# Substitutions in a nanobody against A-type ATP synthase subunit F

The target was archaeal A-type ATP synthase subunit F: MELAVIGKSEFVTGFRLAGISKVYETPDIPATESAVRSVLEDKSVGILVMHNDDIGNLPEVLRKNLNESVQPTVVALGGSGSGSTSLREKIKQAVGVDLWK

The starting nanobody, numbered sequentially rather than by an antibody scheme, was: EVKLVESGGGLVQPGGSLRLSCAASGFTFSISHMGWYRQTPGKQRDLVADILSSGRTLYGDSVKGRFTISRDNTKNTVYLQMNSLKPEDTAVYYCAAMVIDGVPVKYWGQGTQVTVSS

The predicted pose of the binder on its target:
């Protein structure tokens, strides 16, 4: 099972530098929708990381599907209510293991 | 040139059925995600049903159980079977394709009117 990241340049750059292989850089809503659909079909993806704002801009059908998804497990980051918890800690909380170890 | 042509719209009584078709050309249909959207005047286009390249289908809550999206990769065509139609289903229905060849681009058909009225 692999980790995938969908987001704008500033969101995904750190993941790319950390060696995450499935990074979808999405500059606009159509690109975000396309990436979401592709990840939902990708059986090798176990975790999907997205910014809360990008999830919120999706059509309701897709947004609800992501919120209920088990494979991939969706980790939503950023936006109001995100706090100061690091990305690494949020992923660890969501999946129960530290993927950077 | 990407081309999407919808057909099958029309006037139907409440409780009736319609089947929409969307003939696609100009891209590799079998690896593309297809969907049906609808729009009423003054509102944004709403995703009604999605069919992924794998055949996986997603539906909006208001149409789940009544509408069925399907695709025929040999005919490059996507369908929307609409049953138990209600007046609130009245809208222009648009076929959409998410074409991925490096950069993802969404393409739209010109739309077909569906009117549900007694």
């Amino acid at each position: 099972m692999e980790l995938a990241v969908i987001g704008k340049s500033e969101f995904v750059t750190g993941f790319r530098l950390a060696g995450i292989s499935k990074v979808y850089e999405t500059p606009d809503i159509p690109a975000t929708e396309s990436a979401v659909r592709s990840v939902l079909e990708d059986k090798s993806v176990g975790i999907l990381v997205m910014h809360n704002d990008d999830i919120g801009n999706l059509p309701e059908v897709l947004r609800k599907n992501l919120n209920e998804s088990v494979q991939p497990t969706v980790v939503a980051l950023g936006g109001s209510g995100s706090g100061s918890t690091s990305l690494r800690e949020k992923i660890k909380q969501a999946v129960g293991v530290d993927l950077w170890k | 040139e990407v081309k999407l042509v919808e057909s099958g719209g029309g006037l139907v009584q409440p409780g009736g059925s319609l089947r929409l078709s969307c003939a696609a050309s100009g891209f590799t249909f079998s690896i593309s995600h297809m969907g049906w959207y609808r729009q009423t005047p003054g509102k944004q286009r709403d995703l009604v049903a999605d069919i992924l390249s794998s055949g996986r289908t997603l539906y909006g809550d208001s149409v789940k159980g009544r509408f069925t999206i399907s695709r025929d990769n040999t005919k490059n065509t996507v369908y929307l079977q609409m049953n138990s139609l209600k007046p609130e289903d009245t809208a222009v229905y648009y076929c959409a394709a998410m074409v991925i060849d490096g950069v993802p681009v969404k393409y739209w058909g010109q739309g077909t009117q569906v009117t549900v009225s007694s």

All structures and binding outcomes here were predicted, and none was measured.

Variant 1. With D50I in CDR2, the nanobody was predicted to bind worse. D50 had rested against target R37 and formed a salt bridge with it, whereas the isoleucine variant could not be placed reliably. Removing the arginine's countercharge was the likely cost.

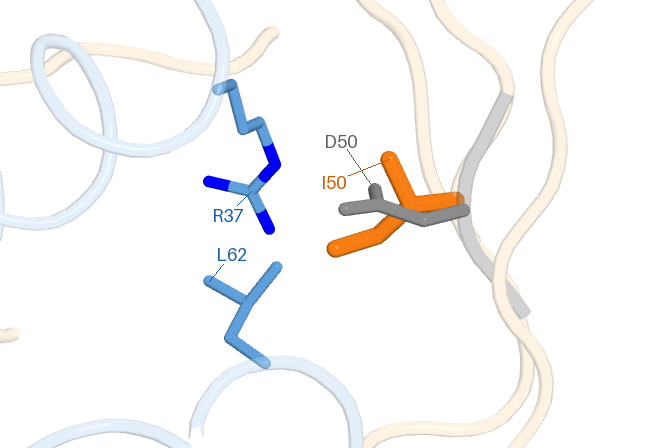
D50I overlaid on the parent pose near target R37 and L62, with the old side chain gray, the new one orange and target residues blue. In every panel, a dashed line is a polar contact in that particular model; the discussion ignores those that don't recur across predictions.

Variant 2. S54T and R56A, both in CDR2, weakened the modelled interaction. S54 had hydrogen-bonded to target E41 through both backbone and hydroxyl, while R56 bonded to target N65 and the L40 backbone. No dependable pose emerged. Alanine cannot replace those arginine bonds, although the branched threonine may also have contributed.

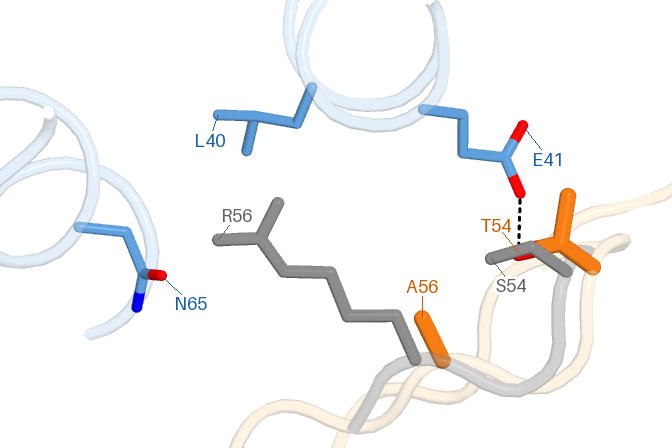
S54T and R56A with target L40, E41 and N65.

Variant 3. Computed binding went down with D50Q and R56K, and the binding mode became uncertain. Glutamine lacks the charge that paired with target R37, and lysine lacks the broad guanidinium group that reached target L40 and N65. Either loss could have been responsible.

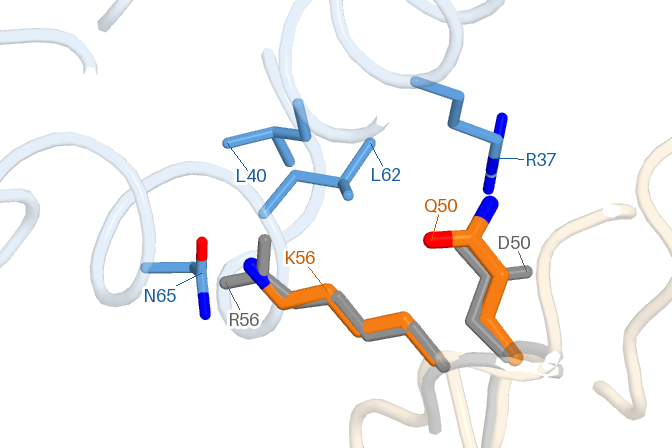
D50Q and R56K superposed on the parent pose, beside target R37, L40, L62 and N65.

Variant 4. Pairing S54Y with P104K in CDR3 was expected to hurt. The small serine had fitted against target E41, and the proline against target A31 and S34. Both replacements were much larger and may have been hard to accommodate, but there was no trustworthy pose in which to check.

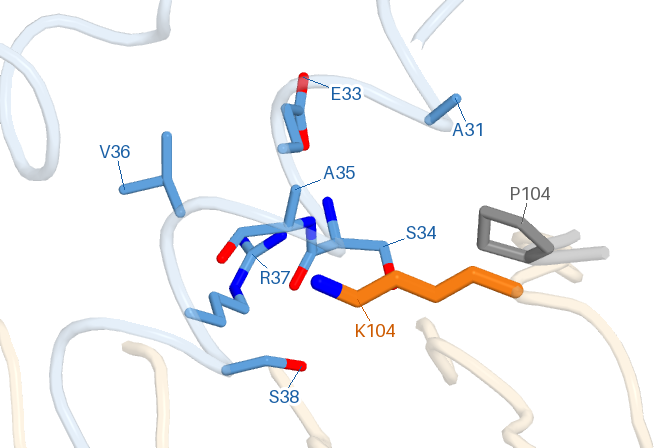
P104K laid onto the parent pose, along the target helix from A31 to S38.

Variant 5. With S53R in CDR2 and V105T in CDR3, the modelled interface improved, and this became the parent sequence. The contacts did not explain the gain. S53 had hydrogen-bonded to target E41, whereas R53 only grazed it, and neither residue at binder position 105 made a consistent contact.

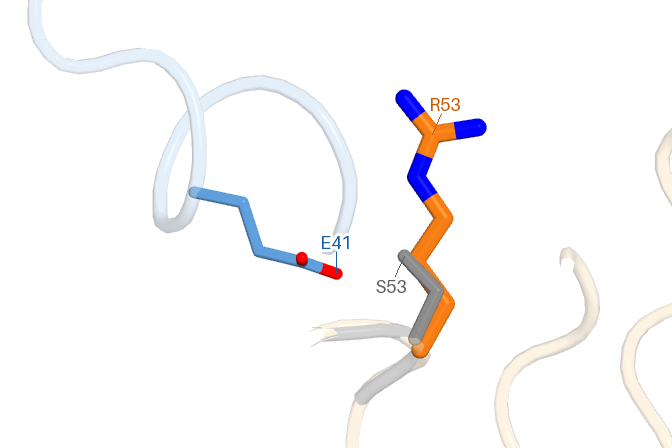
S53R beside target E41.

Variant 6. D50P and R53K sent computed binding sharply down, leaving no credible pose. Proline removed the charge facing target R37 and may have distorted the nanobody's strand. That seemed a likelier cause than altering R53's marginal contact with target E41, though the effects were not separated.

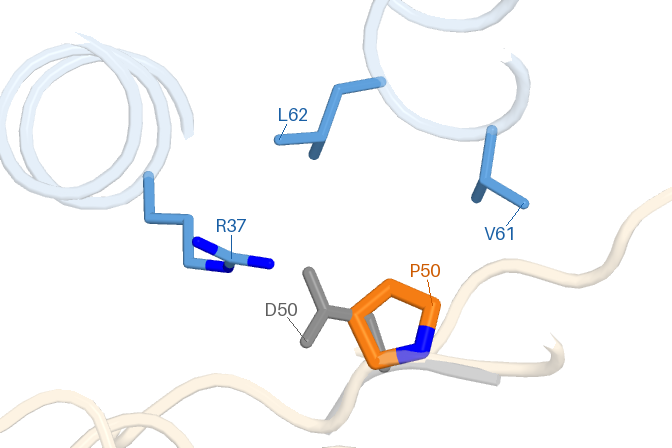
D50P overlaid on the parent pose, with target R37, V61 and L62.

Variant 7. The CDR3 substitution I100Y made the modelled interaction weaker. Tyrosine, like isoleucine, only brushed target S34, so the larger ring apparently added little. Elsewhere, binder H33 gained contact with target E41 and binder M98 traded target P30 for R37, which did not clearly account for the decline.

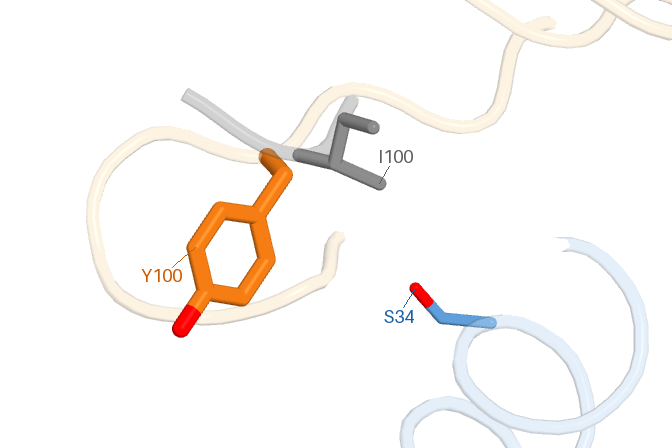
I100Y next to target S34.

Variant 8. When R53L was combined with R56Y, the modelled interface deteriorated. L53 gained a main-chain hydrogen bond to target E41, but Y56 scarcely reached target N65, and the arginine's bonds to N65 and the L40 backbone were gone. Their loss was the more plausible explanation.

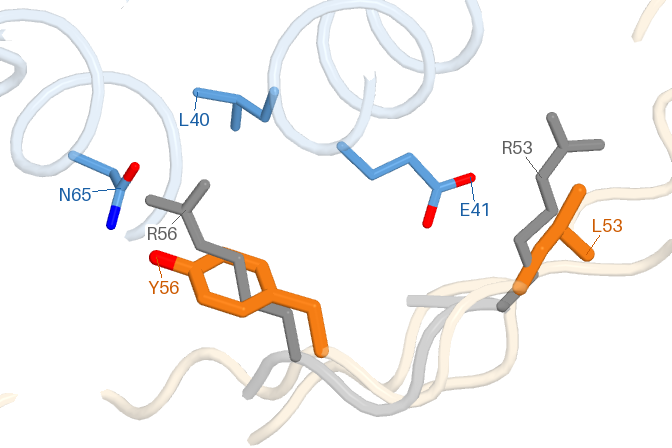
R56Y and R53L with target L40, E41 and N65.

Variant 9. S54Y and Y59N in CDR2 left computed binding about the same and were not kept. Y54 lost the serine's side-chain bond to target E41 but retained the backbone bond and packing, suggesting that the serine hydroxyl was dispensable here. Binder position 59 stayed at the fringe of target V61.

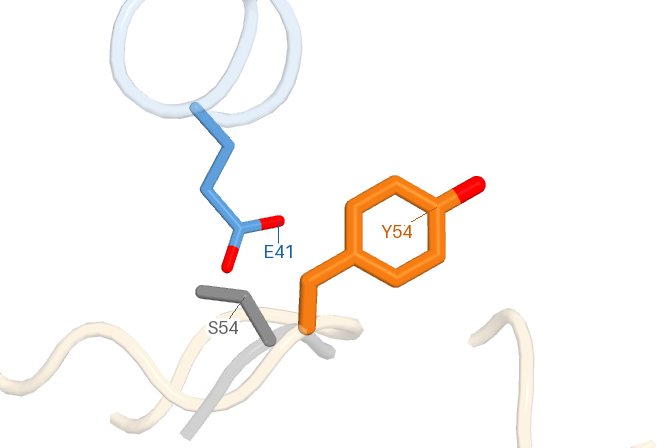
S54Y beside target E41.

Variant 10. Carrying M98L and V99T in CDR3, the nanobody was predicted to bind better, and both entered the parent sequence. M98 had lain against target P30 and S34; L98 kept those contacts and added E33 and R37. Binder position 99 had no persistent contact before or after. A snugger fit of leucine against the helix was therefore plausible, although neither substitution was tested alone.

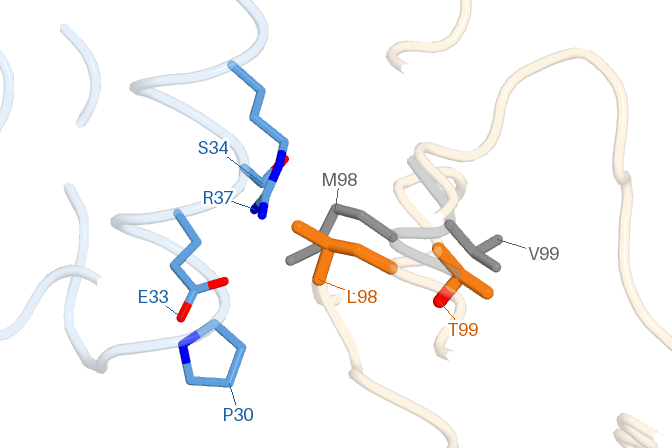
M98L and V99T with target P30, E33, S34 and R37.

Variant 11. H33Q in CDR1, together with R53H, made the modelled interaction much weaker. In the parent sequence, H33 leaned on target R37, and R53 by now formed a backbone hydrogen bond and a salt bridge with target E41. The variant had no convincing pose, perhaps because it gave up both a flat ring and a dependable positive charge.

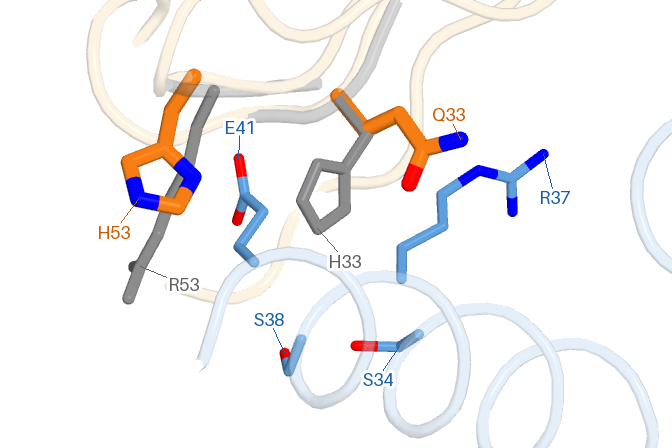
H33Q and R53H superposed on the parent pose, near target S34, R37, S38 and E41.

Variant 12. On its own, P104Q was expected to hurt badly. Glutamine still touched target A31 and S34, as proline had, while binder R53 exchanged its backbone bond to target E41 for packing. These small differences hardly explained so large a drop; proline may have been holding CDR3 in a useful shape.

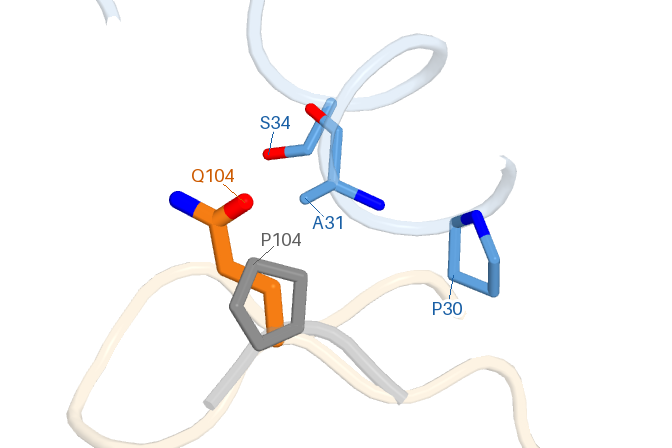
P104Q with target P30, A31 and S34.

Variant 13. The modelled interface deteriorated greatly with L52Y in CDR2. Tyrosine met the same target residues as leucine, R37 and E41, but the nanobody shifted. Binder R53 lost its backbone bond to E41, and binder S54 lost its packing there. The ring was probably too bulky for this space.

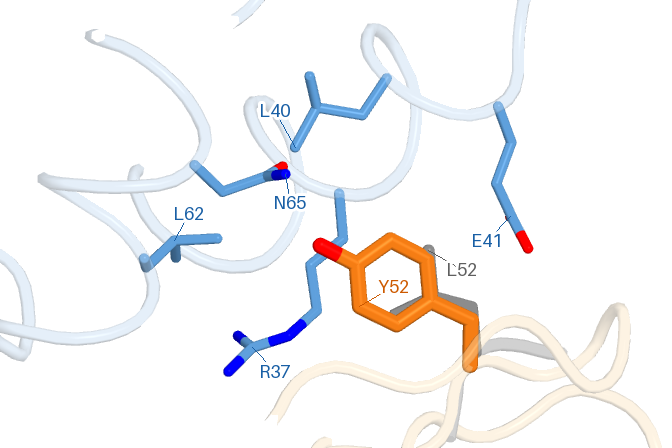
L52Y among target R37, L40, E41, L62 and N65.

Variant 14. L98D lowered computed binding. Aspartate formed a salt bridge with target R37 and a hydrogen bond with S34, but gave up leucine's packing on P30 and E33 and put a negative charge beside E33. Elsewhere, binder Y37 gained a bond to target R37, while contacts with target E41 and A31 thinned and other like charges drew together. The new polar bonds apparently did not repay these costs.

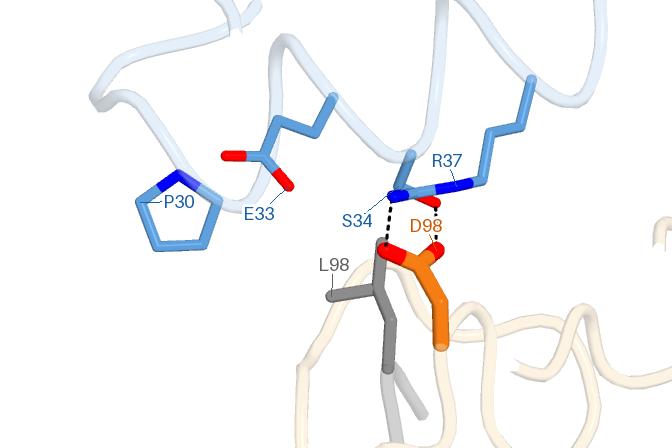
L98D facing target P30, E33, S34 and R37.

Variant 15. A nanobody with Y59Q and L98I was predicted to bind far worse. Q59, like the tyrosine, only skimmed target V61. I98 kept target S34 and R37 but lost P30 and E33, and new contacts from binder Y37 and R53 did not compensate. Branching nearer the backbone may have spoiled the fit, though Y59Q could have shared the blame.

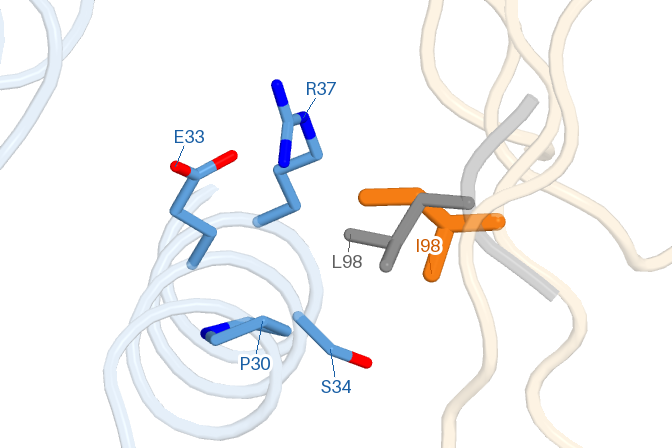
L98I with target P30, E33, S34 and R37.

Variant 16. H33F in CDR1 strengthened the modelled interaction and joined the parent sequence. Histidine had contacted only target R37, whereas phenylalanine covered S34, R37 and S38. Binder R53 also gained a hydrogen bond to target S38 and packing against E41. This broader coverage seemingly outweighed two changes at target R37, which lost contact with binder L98 and came near the like charge of binder K106.

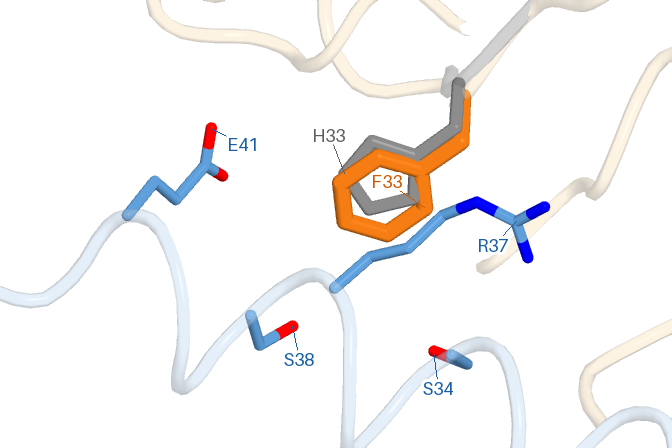
H33F alongside target S34, R37, S38 and E41.

Variant 17. Computed binding fell steeply with L52T and L98V, and no reliable placement was found. L52 had covered target R37 and E41, and L98 had covered target P30, E33 and S34. The shorter, beta-branched replacements probably could not fill the same spaces.

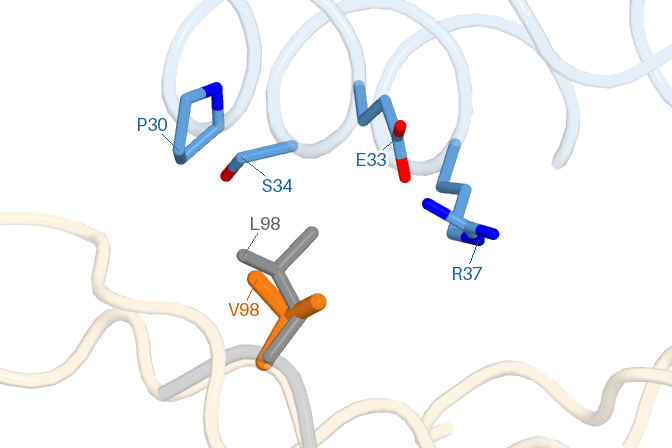
L98V laid onto the parent pose, with target P30, E33, S34 and R37.

Variant 18. L52T, this time with R56H, was expected to hurt severely. The pose was again unresolved. Threonine offered less nonpolar surface to target R37 and E41, and histidine probably lacked the reach to bond with target L40 and N65. Since L52T was never tried alone, its share remained unknown.

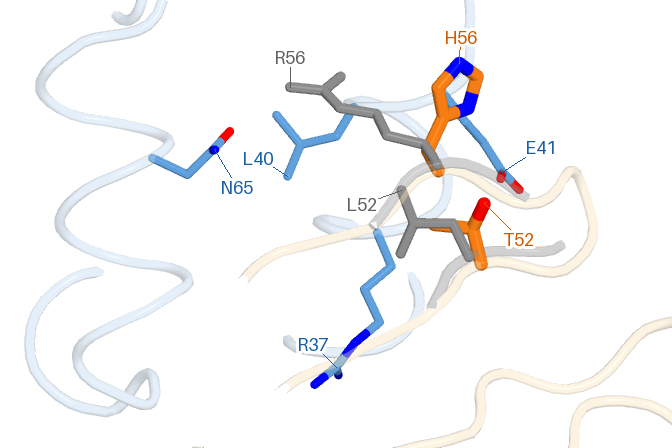
L52T and R56H overlaid on the parent pose, near target R37, L40, E41 and N65.

Variant 19. R53S restored the starting residue, and the modelled interaction got weaker. Serine still hydrogen-bonded to target E41 but lost arginine's salt bridge and packing there, along with its bond to target S38. Binder L98 regained target R37 without making up the difference. Arginine's length and charge thus appeared useful, at least in this background.

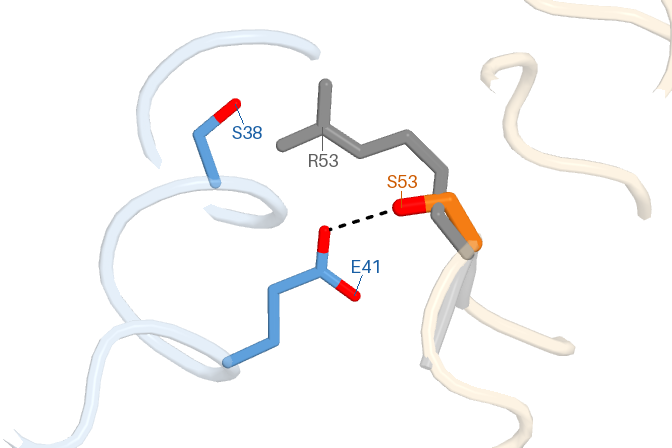
R53S with target S38 and E41.

The best design was variant 16, which carried H33F, S53R, M98L, V99T and V105T and was predicted to bind far better than the start, with a confidently modelled interface. Its sequence was: EVKLVESGGGLVQPGGSLRLSCAASGFTFSISFMGWYRQTPGKQRDLVADILRSGRTLYGDSVKGRFTISRDNTKNTVYLQMNSLKPEDTAVYYCAALTIDGVPTKYWGQGTQVTVSS

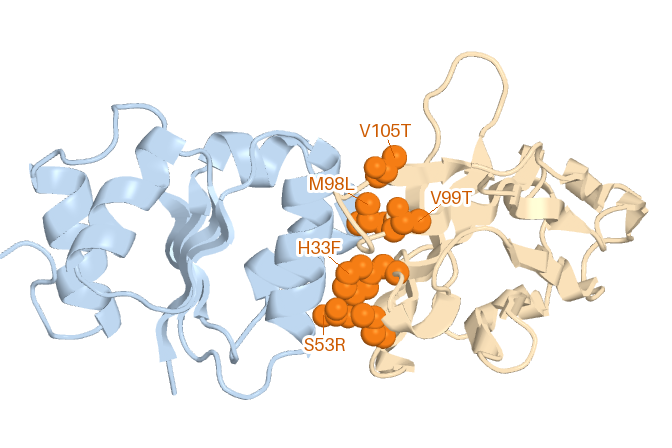
The whole final complex, with the target pale blue, the nanobody pale orange and side chains that differ from the start as orange spheres.

Overall, the predictions favored a binder that covered the target helix from P30 to E41 with closely fitting nonpolar side chains and paired its charges. Around target R37, that meant aspartate at binder position 50, phenylalanine at 33 and leucine at 52. Target E41 was best served by arginine at binder position 53 and backbone hydrogen bonds from 53 and 54. Near target P30 and S34, the preference was for leucine at binder position 98 and proline at 104, while arginine at 56 linked the target's L40 backbone to N65.

Binder L47 against target P59 and V61, binder L58 against N65, and salt bridges from binder D61 and K106 to target K64 and E33 completed the interface, but were never varied. The threonines at 99 and 105 were carried along without a separate test.

The predictions argued against removing the acid at binder position 50, placing one at 98 beside target E33, enlarging 52 to tyrosine or replacing the proline at 104. Variants that replaced R56, or put beta-branched residues at 52 or 98, also fared worse, although that evidence came only from paired substitutions.